# Side-chain changes in a nanobody against a fructose-specific IIB component

The target is the PTS system fructose-specific IIB component from the Terrabacteria group.

Target sequence: MTKKIVAVTACIAGIAHTYMAAENLKKYAKKEGYSIKVETQGAMGLENRLSQSDIDDADVVIFAVDTTVQEADRFEGKKVYKVGTSAVVKDGKAAIDNAVAQVE

Starting nanobody, numbered sequentially along the chain: QVQLQESGGGLVQAGGSLRLSCTTSGFTGPFSFNSWFRQAPGEEREFVGAIAWRSDKTDYADSVKGRFTISRDNAKNTFYLQMNSLKTEDTAVYYCAKMEIRRRGGQYELYFYWGQGTQVTVSS

Predicted starting complex, target first:
């Protein structure tokens, strides 16, 4: 069974780390055979917004964040793996592996 | 056609300072960041820092915070990397880059435009 991951990225400045973290999560989820959807909350606003069905269907929820997640009530009741954006930029594989391990 | 050209690389003693410049042309769109990356021999290119094109917001790698500063002069289409308190581990080819956020098929994509690189060598 393919695990379904949803993630939100948001750094304090809302520029490089937000978007690089998103790219790294997508890269390593794909390499590991997971499906992933990533919402970014950066300088361009909230993009790739996760639907409630995306969130409800997800096996794994990742907050790759250094600041408050907008519209966080969508995730009420979900177990969330939280990690800083710098760690994800450095090691996207570890971020994915740790998030999946948390829910197993 | 997007172009970036670095200058200001060279040899410097540990503890010293160096200022790199990047002159840019041919850019469109408001959603980009002026940035610096570096690559030491046998290693992957790593992020150094970025500055938003319309604000003072900056973003740095942990390894350079407090030592490196990015600034820009929009009238000259130029941005800078001021490197202070240099260490031998800062030795690398430094690349300026424009990081552009593009919407493609309802998805966000990060696209890079790269300069040619300038060598910075920090001697002990």
């Amino acid at each position: 069974m393919t695990k379904k991951i949803v993630a939100v990225t948001a750094c304090i400045a809302g520029i490089a780390h937000t978007y690089m973290a998103a790219e790294n999560l997508k890269k390593y989820a794909k390499k590991e055979g997971y499906s992933i959807k990533v919402e970014t909350q950066g300088a361009m606003g909230l993009e790739n917004r996760l639907s409630q069905s995306d969130i409800d269907d997800a096996d794994v929820v990742i907050f790759a964040v250094d600041t408050t997640v907008q519209e966080a009530d969508r995730f009420e009741g979900k177990k969330v793996y939280k990690v800083g954006t710098s760690a994800v930029v450095k090691d996207g594989k570890a971020a994915i592996d740790n998030a999946v391990a948390q829910v197993e | 056609q997007v172009q970036l050209q670095e200058s200001g690389g060279g040899l410097v003693q540990a503890g010293g300072s160096l200022r790199l410049s990047c002159t840019t042309s041919g850019f469109t769109g408001p959603f980009s960041f002026n940035s610096w990356f570096r690559q030491a021999p046998g290693e992957e290119r790593e992020f150094v820092g970025a500055i938003a094109w319309r604000s003072d917001k900056t973003d740095y790698a942990d390894s350079v915070k407090g030592r490196f500063t990015i600034s820009r002069d929009n009238a000259k289409n130029t941005f800078y990397l001021q490197m202070n308190s240099l260490k031998t581990e800062d030795t690398a080819v430094y690349y300026c880059a424009k990081m552009e956020i593009r919407r493609r098929g309802g998805q966000y994509e990060l696209y890079f435009y790269w300069g040619q690189g300038t060598q910075v060598t920090v001697s002990s």

All structures and binding outcomes here are computed predictions, not measurements.

1. Is the variant with F33->M and A50->R a stronger binder than the starting design? Result: No, it is predicted to be far weaker, so the start remains the working design. There, binder F33 in CDR1 rests against target I15 and Y19, while A50 in CDR2 just grazes target I15 and A16. The variant cannot be placed reliably on the target. A long, charged arginine may not fit where alanine sits, but either change could be responsible.

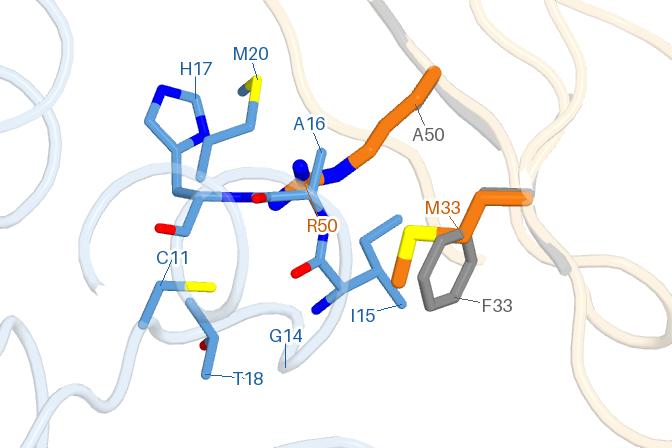
A50->R and F33->M laid onto the earlier pose near target I15, A16 and H17, with old side chains gray, new ones orange and target residues blue. Each close-up shows one of several predicted models, with close polar atoms joined by dashes; the text follows the consensus of the predictions, so the two can differ.

2. Are K57->W and Y108->N an upgrade for binding? Result: No, they are a large predicted downgrade. Binder K57 in CDR2 only brushes target A13 and I15, whereas Y108 in CDR3 lies against target Y19, M44 and E47. No dependable pose emerges to show the new contacts. Polar asparagine plausibly suits that largely nonpolar patch poorly, though the bulky tryptophan may also interfere.

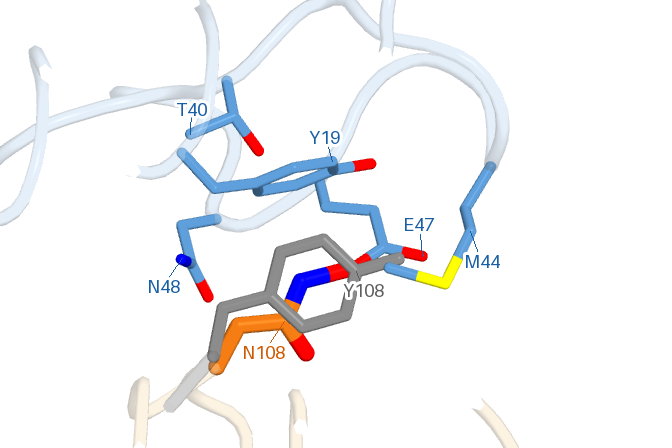
Y108->N beside target Y19, M44 and E47.

3. What happens to predicted affinity with I101->V and Y108->V? Result: It rises, and this variant becomes the working design. Both CDR3 positions keep their target partners: Y19 and M44 for V101, and those two plus E47 for V108. The backbone of V108 adds a hydrogen bond to target K26, and binder F31 now reaches target A43. Smaller hydrophobic side chains may let the loop settle more closely, although neither valine can be credited alone.

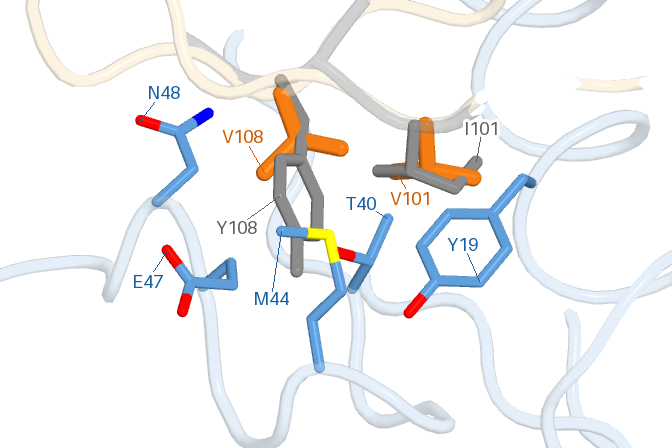
Y108->V and I101->V near target Y19, M44 and E47.

4. Can we order D59->E with L110->V without worrying about losing binding? Result: No, binding is expected to drop, and neither change is kept. Binder D59 in CDR2 hydrogen-bonds to target H17 and the backbone of A16 and H17. Glutamate keeps those bonds and adds one to the backbone of target I15, so its contacts show no obvious fault. In CDR3, binder L110 touches target Y19, M20 and E23, but the shorter valine misses M20. That lost hydrophobic contact may explain the drop.

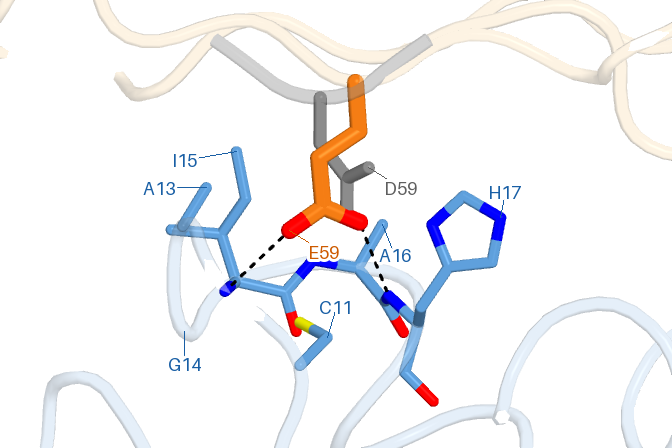
D59->E beside target I15, A16 and H17.

5. Do A50->V and R103->K weaken the interaction? Result: Yes, the modelled interaction weakens greatly, and the working design stands. Binder V50 presses on target I15 and A16 more than alanine does, yet binder F47 loses target A16, and binder D59 loses target A13 and I15. The extra bulk may be displacing its neighbours. In CDR3, lysine keeps the salt bridge to target E47 but gives up arginine's packing against target M44 and E47, so charge may be only part of what R103 supplies.

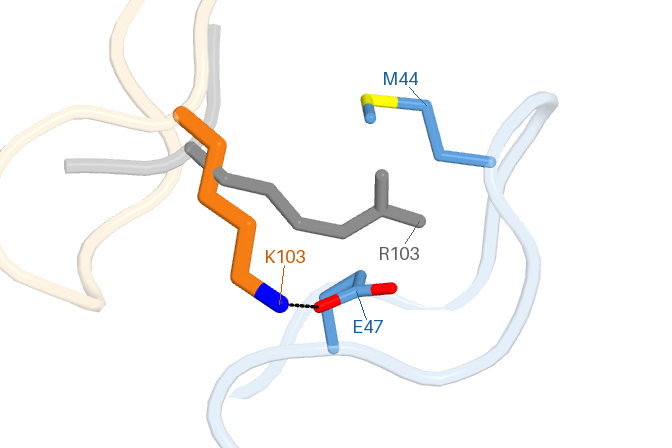
R103->K beside target M44 and E47.

6. Should we worry that A50->F and Q107->G might wreck binding? Result: Yes, binding is predicted to worsen sharply, so the pair is set aside. Binder F50 reaches target A16, H17 and M20, the surface that framework residue F47 normally covers. The nanobody shifts, and F47 loses A16 and H17. Binder position 107 in CDR3 makes only glancing contact before and after, which leaves crowding by the new ring as the likelier cause.

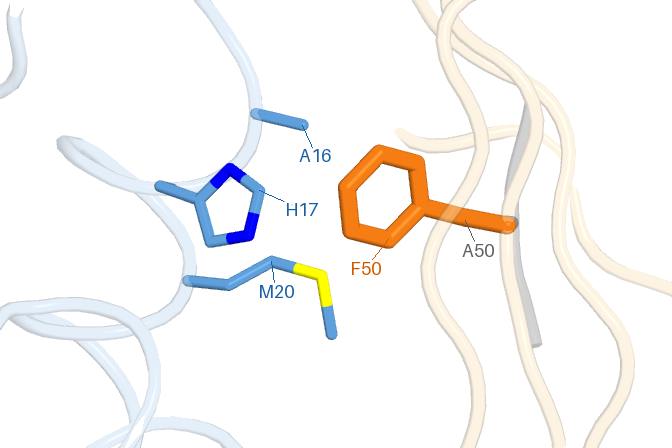
A50->F near target A16, H17 and M20, with the old binder laid onto the new pose.

7. Is the variant with F33->M and Q107->G a stronger binder than the working design? Result: Yes, it is predicted to be stronger, and both changes carry forward. Binder M33 keeps target I15 and trades Y19 for A16. Binder G107 still only skims target N48, but its neighbours gain: G106 forms a backbone-to-backbone hydrogen bond with N48, and V108 reaches target T40. Glycine may free the loop to adjust, and flexible methionine may fit better than a rigid ring. Each change appeared earlier beside a larger residue at binder position 50, which now looks the likely culprit in those losses.

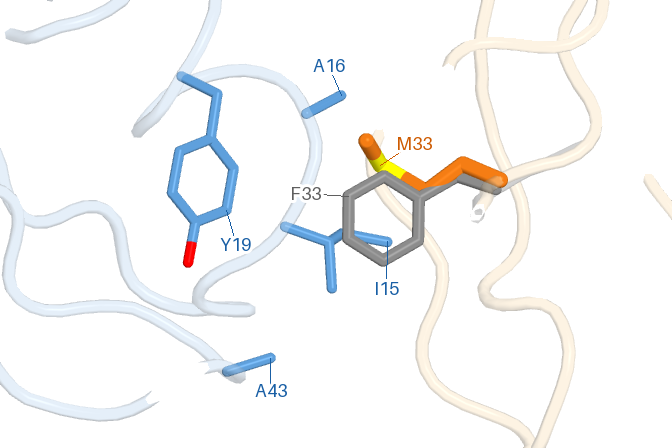
F33->M among target I15, A16, Y19 and A43.

8. Are G106->D and L110->H an upgrade over the working design? Result: No, they are a steep computed downgrade. Binder D106 loses the hydrogen bond that glycine makes to target N48. Binder H110 keeps target Y19 but leaves M20 and E23 for T40 and a hydrogen bond to E47. The nanobody moves, and its D59 loses the bonds to the backbone of target A16 and H17. One new polar contact seems poor compensation for disturbing both loops.

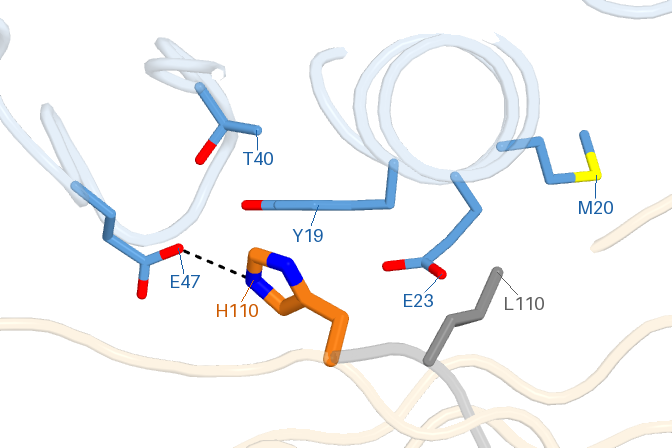
L110->H among target Y19, M20, E23, T40 and E47.

9. How does predicted affinity respond to D59->R and V108->N? Result: It falls a long way, and both changes are discarded. With no trustworthy pose, we can reason only from the old contacts. The carboxylate of binder D59 suits the backbone NH groups of target A16 and H17, whereas arginine's side chain is itself a hydrogen-bond donor. Asparagine also removes the hydrophobic side chain that sits against target Y19, T40, M44 and E47. Either loss could matter.

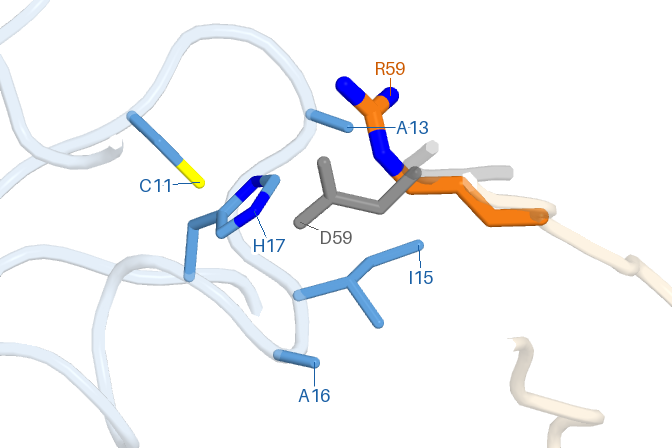
D59->R near target A13, I15, A16 and H17.

10. Could we order D59->P with G107->S and count on keeping binding? Result: No, binding is expected to drop severely, so the working design stays. Proline has no side-chain acceptor to replace the bonds from binder D59 to target A16 and H17, and it restricts the backbone. Serine replaces a glycine that hardly meets target N48. The lost aspartate is the more plausible cause, but the modelled placement is too uncertain to confirm it.

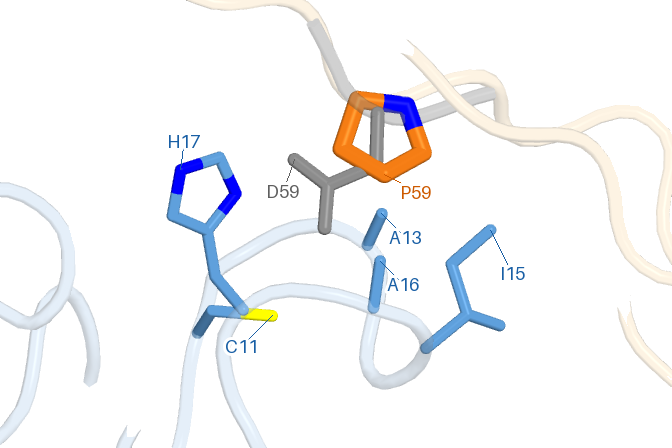
D59->P laid onto the earlier pose near target I15, A16 and H17.

11. Do T58->V and D59->M loosen the nanobody's hold on the target? Result: Yes, the predicted interaction is far weaker, and neither is adopted. Binder T58 in CDR2 lies at the fringe of target A13 and I15, so it has little contact to lose. Methionine offers hydrophobic surface but cannot reproduce the hydrogen-bond network of binder D59. Again no reliable pose is found, which is consistent with this site needing a carboxylate.

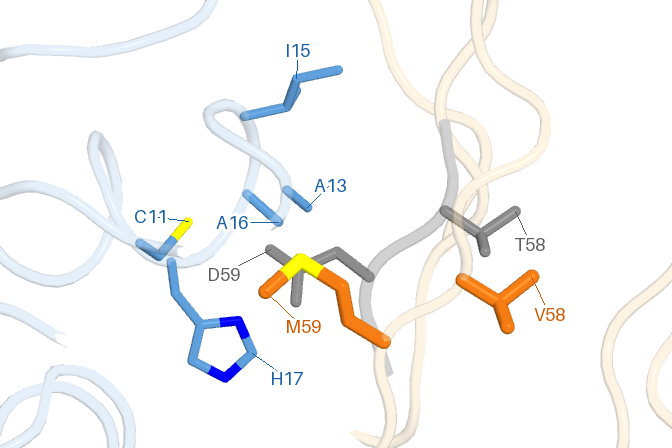
D59->M and T58->V near target A13, I15, A16 and H17.

12. Is there reason to fear for binding with M33->F and V108->Y? Result: Yes, predicted binding is much worse, so M33 and V108 stay. Both changes restore starting residues. Binder F33 returns from target A16 to Y19. Binder Y108 keeps the backbone bond to target K26 and adds a hydrogen bond to E47, but loses Y19 and T40. Nearby, binder R103 stops packing against target M44 and E47, and binder G106 loses its bond to target N48. The two rings may keep CDR3 from seating closely.

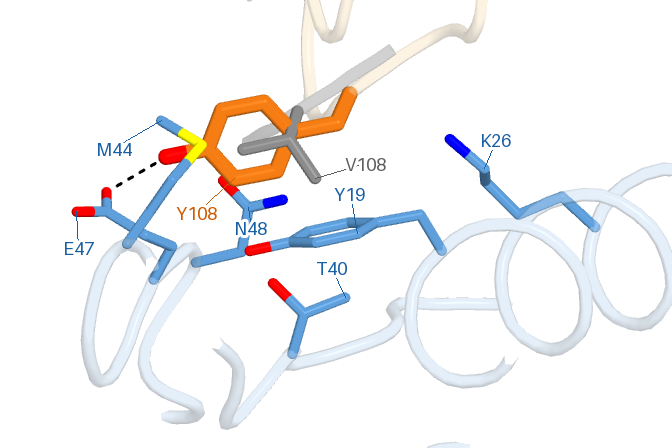
V108->Y among target Y19, K26, T40, M44 and E47.

13. Does the variant with N34->D and G105->S bind more strongly than the working design? Result: Yes, it is modelled as stronger and takes over as the working design. Binder position 34 in CDR1 has no lasting target contact with either side chain, and position 105 in CDR3 gains only a light touch on target N48. Elsewhere, binder W53 gains target A43 and M44, while the G106 backbone bonds to target N48 in a different way. The changed residues' own contacts do not explain the gain, which may come from altered loop shape.

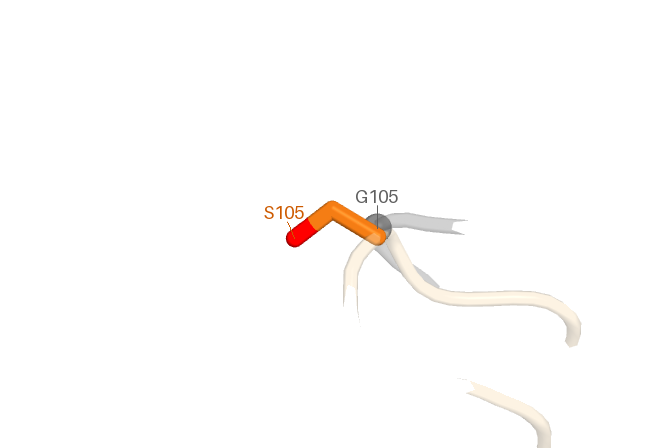
G105->S, with no target residue close enough to be drawn.

14. Do D59->S and L110->F amount to an upgrade for binding? Result: No, the prediction is a major downgrade, and both are dropped. Binder S59 touches only target I15 and makes none of aspartate's hydrogen bonds. Binder F110 keeps target Y19 and E23 but exchanges M20 for T40 and M44. As the nanobody repositions, its F47 also loses target M20, and its F31 loses target M44. Serine may be too short to anchor CDR2, and phenylalanine too large for leucine's place.

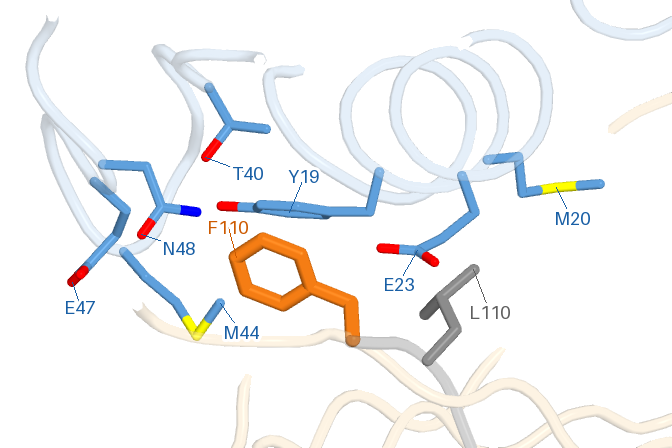
L110->F among target Y19, M20, E23, T40 and M44.

15. Where does predicted affinity go with V101->F and L110->Y? Result: It falls steeply, leaving the working design as it is. Binder F101 holds target M44 but loses Y19. Binder Y110 keeps target Y19 and hydrogen-bonds to T40, but abandons M20 and E23. In the altered pose, binder F47, A52 and W53 lose target M20, I15 and A43, respectively. Two aromatic rings seem more than this part of the interface can accommodate.

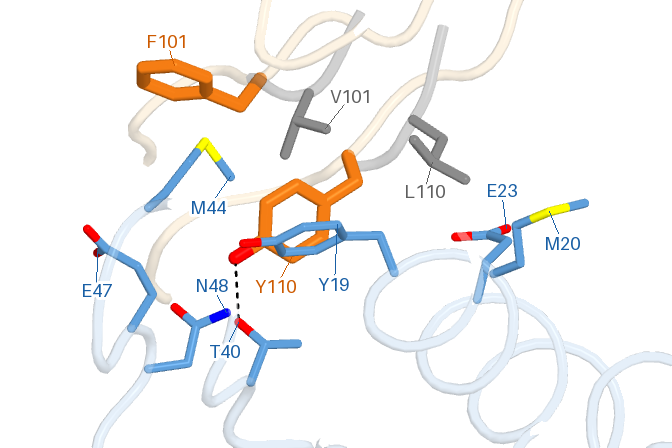
L110->Y and V101->F near target Y19, M20, T40 and M44.

16. Do G107->D and L110->S weaken the interaction? Result: Yes, the computed interaction is much weaker, and neither change is retained. No credible pose is available to inspect. Small, polar serine is unlikely to cover target Y19, M20 and E23 as binder L110 does. Aspartate could also stiffen CDR3 and bring negative charge near target E47, so the blame cannot be divided.

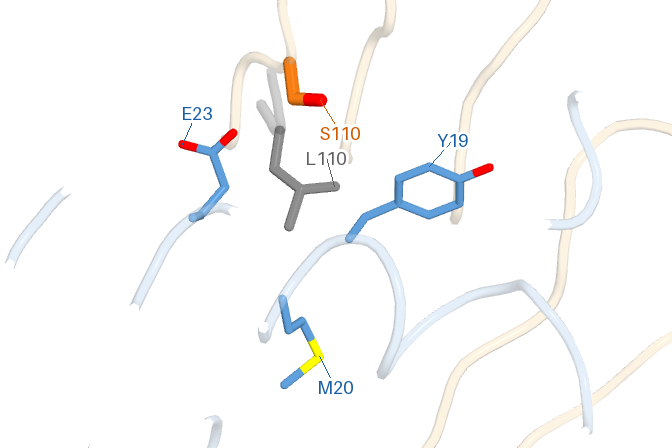
L110->S beside target Y19, M20 and E23.

The best design overall is variant 13, which carries F33->M, N34->D, I101->V, G105->S, Q107->G and Y108->V. It is predicted to bind far better than the start, and its interface is modelled with confidence.

Final sequence: QVQLQESGGGLVQAGGSLRLSCTTSGFTGPFSMDSWFRQAPGEEREFVGAIAWRSDKTDYADSVKGRFTISRDNAKNTFYLQMNSLKTEDTAVYYCAKMEVRRRSGGVELYFYWGQGTQVTVSS

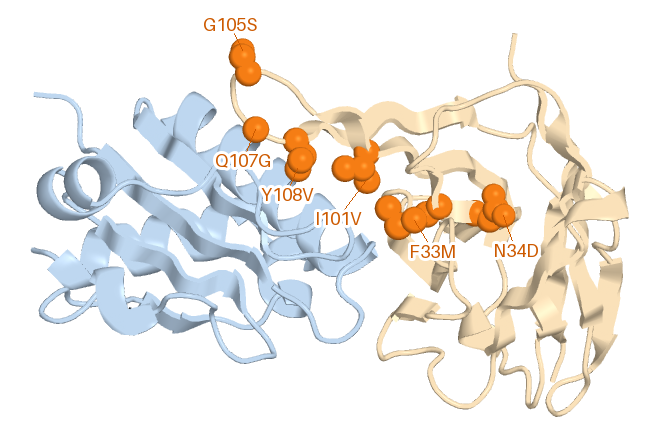
The whole final complex, with the target pale blue, the binder pale orange and the side chains that differ from the start as orange spheres.

So what does this target want from a binder? The predictions favor aspartate at binder position 59, bonded to target H17 and the backbone of A16 and H17. Around it, binder M33, F47 and W53 supply hydrophobic cover from target I15 to M20 and M44, with a small alanine at binder position 50. In CDR3 they favor valines at 101 and 108 against target Y19 and M44, leucine at 110 across target Y19, M20 and E23, arginine at 103 for target E47, and glycines at 106 and 107 beside target N48.

They disfavor enlarging binder A50, replacing D59, putting aromatic rings at 101 or 108 or asparagine at 108, and exchanging L110 for anything shorter, aromatic or polar. Because every variant combines two changes, these preferences for single positions remain inferences.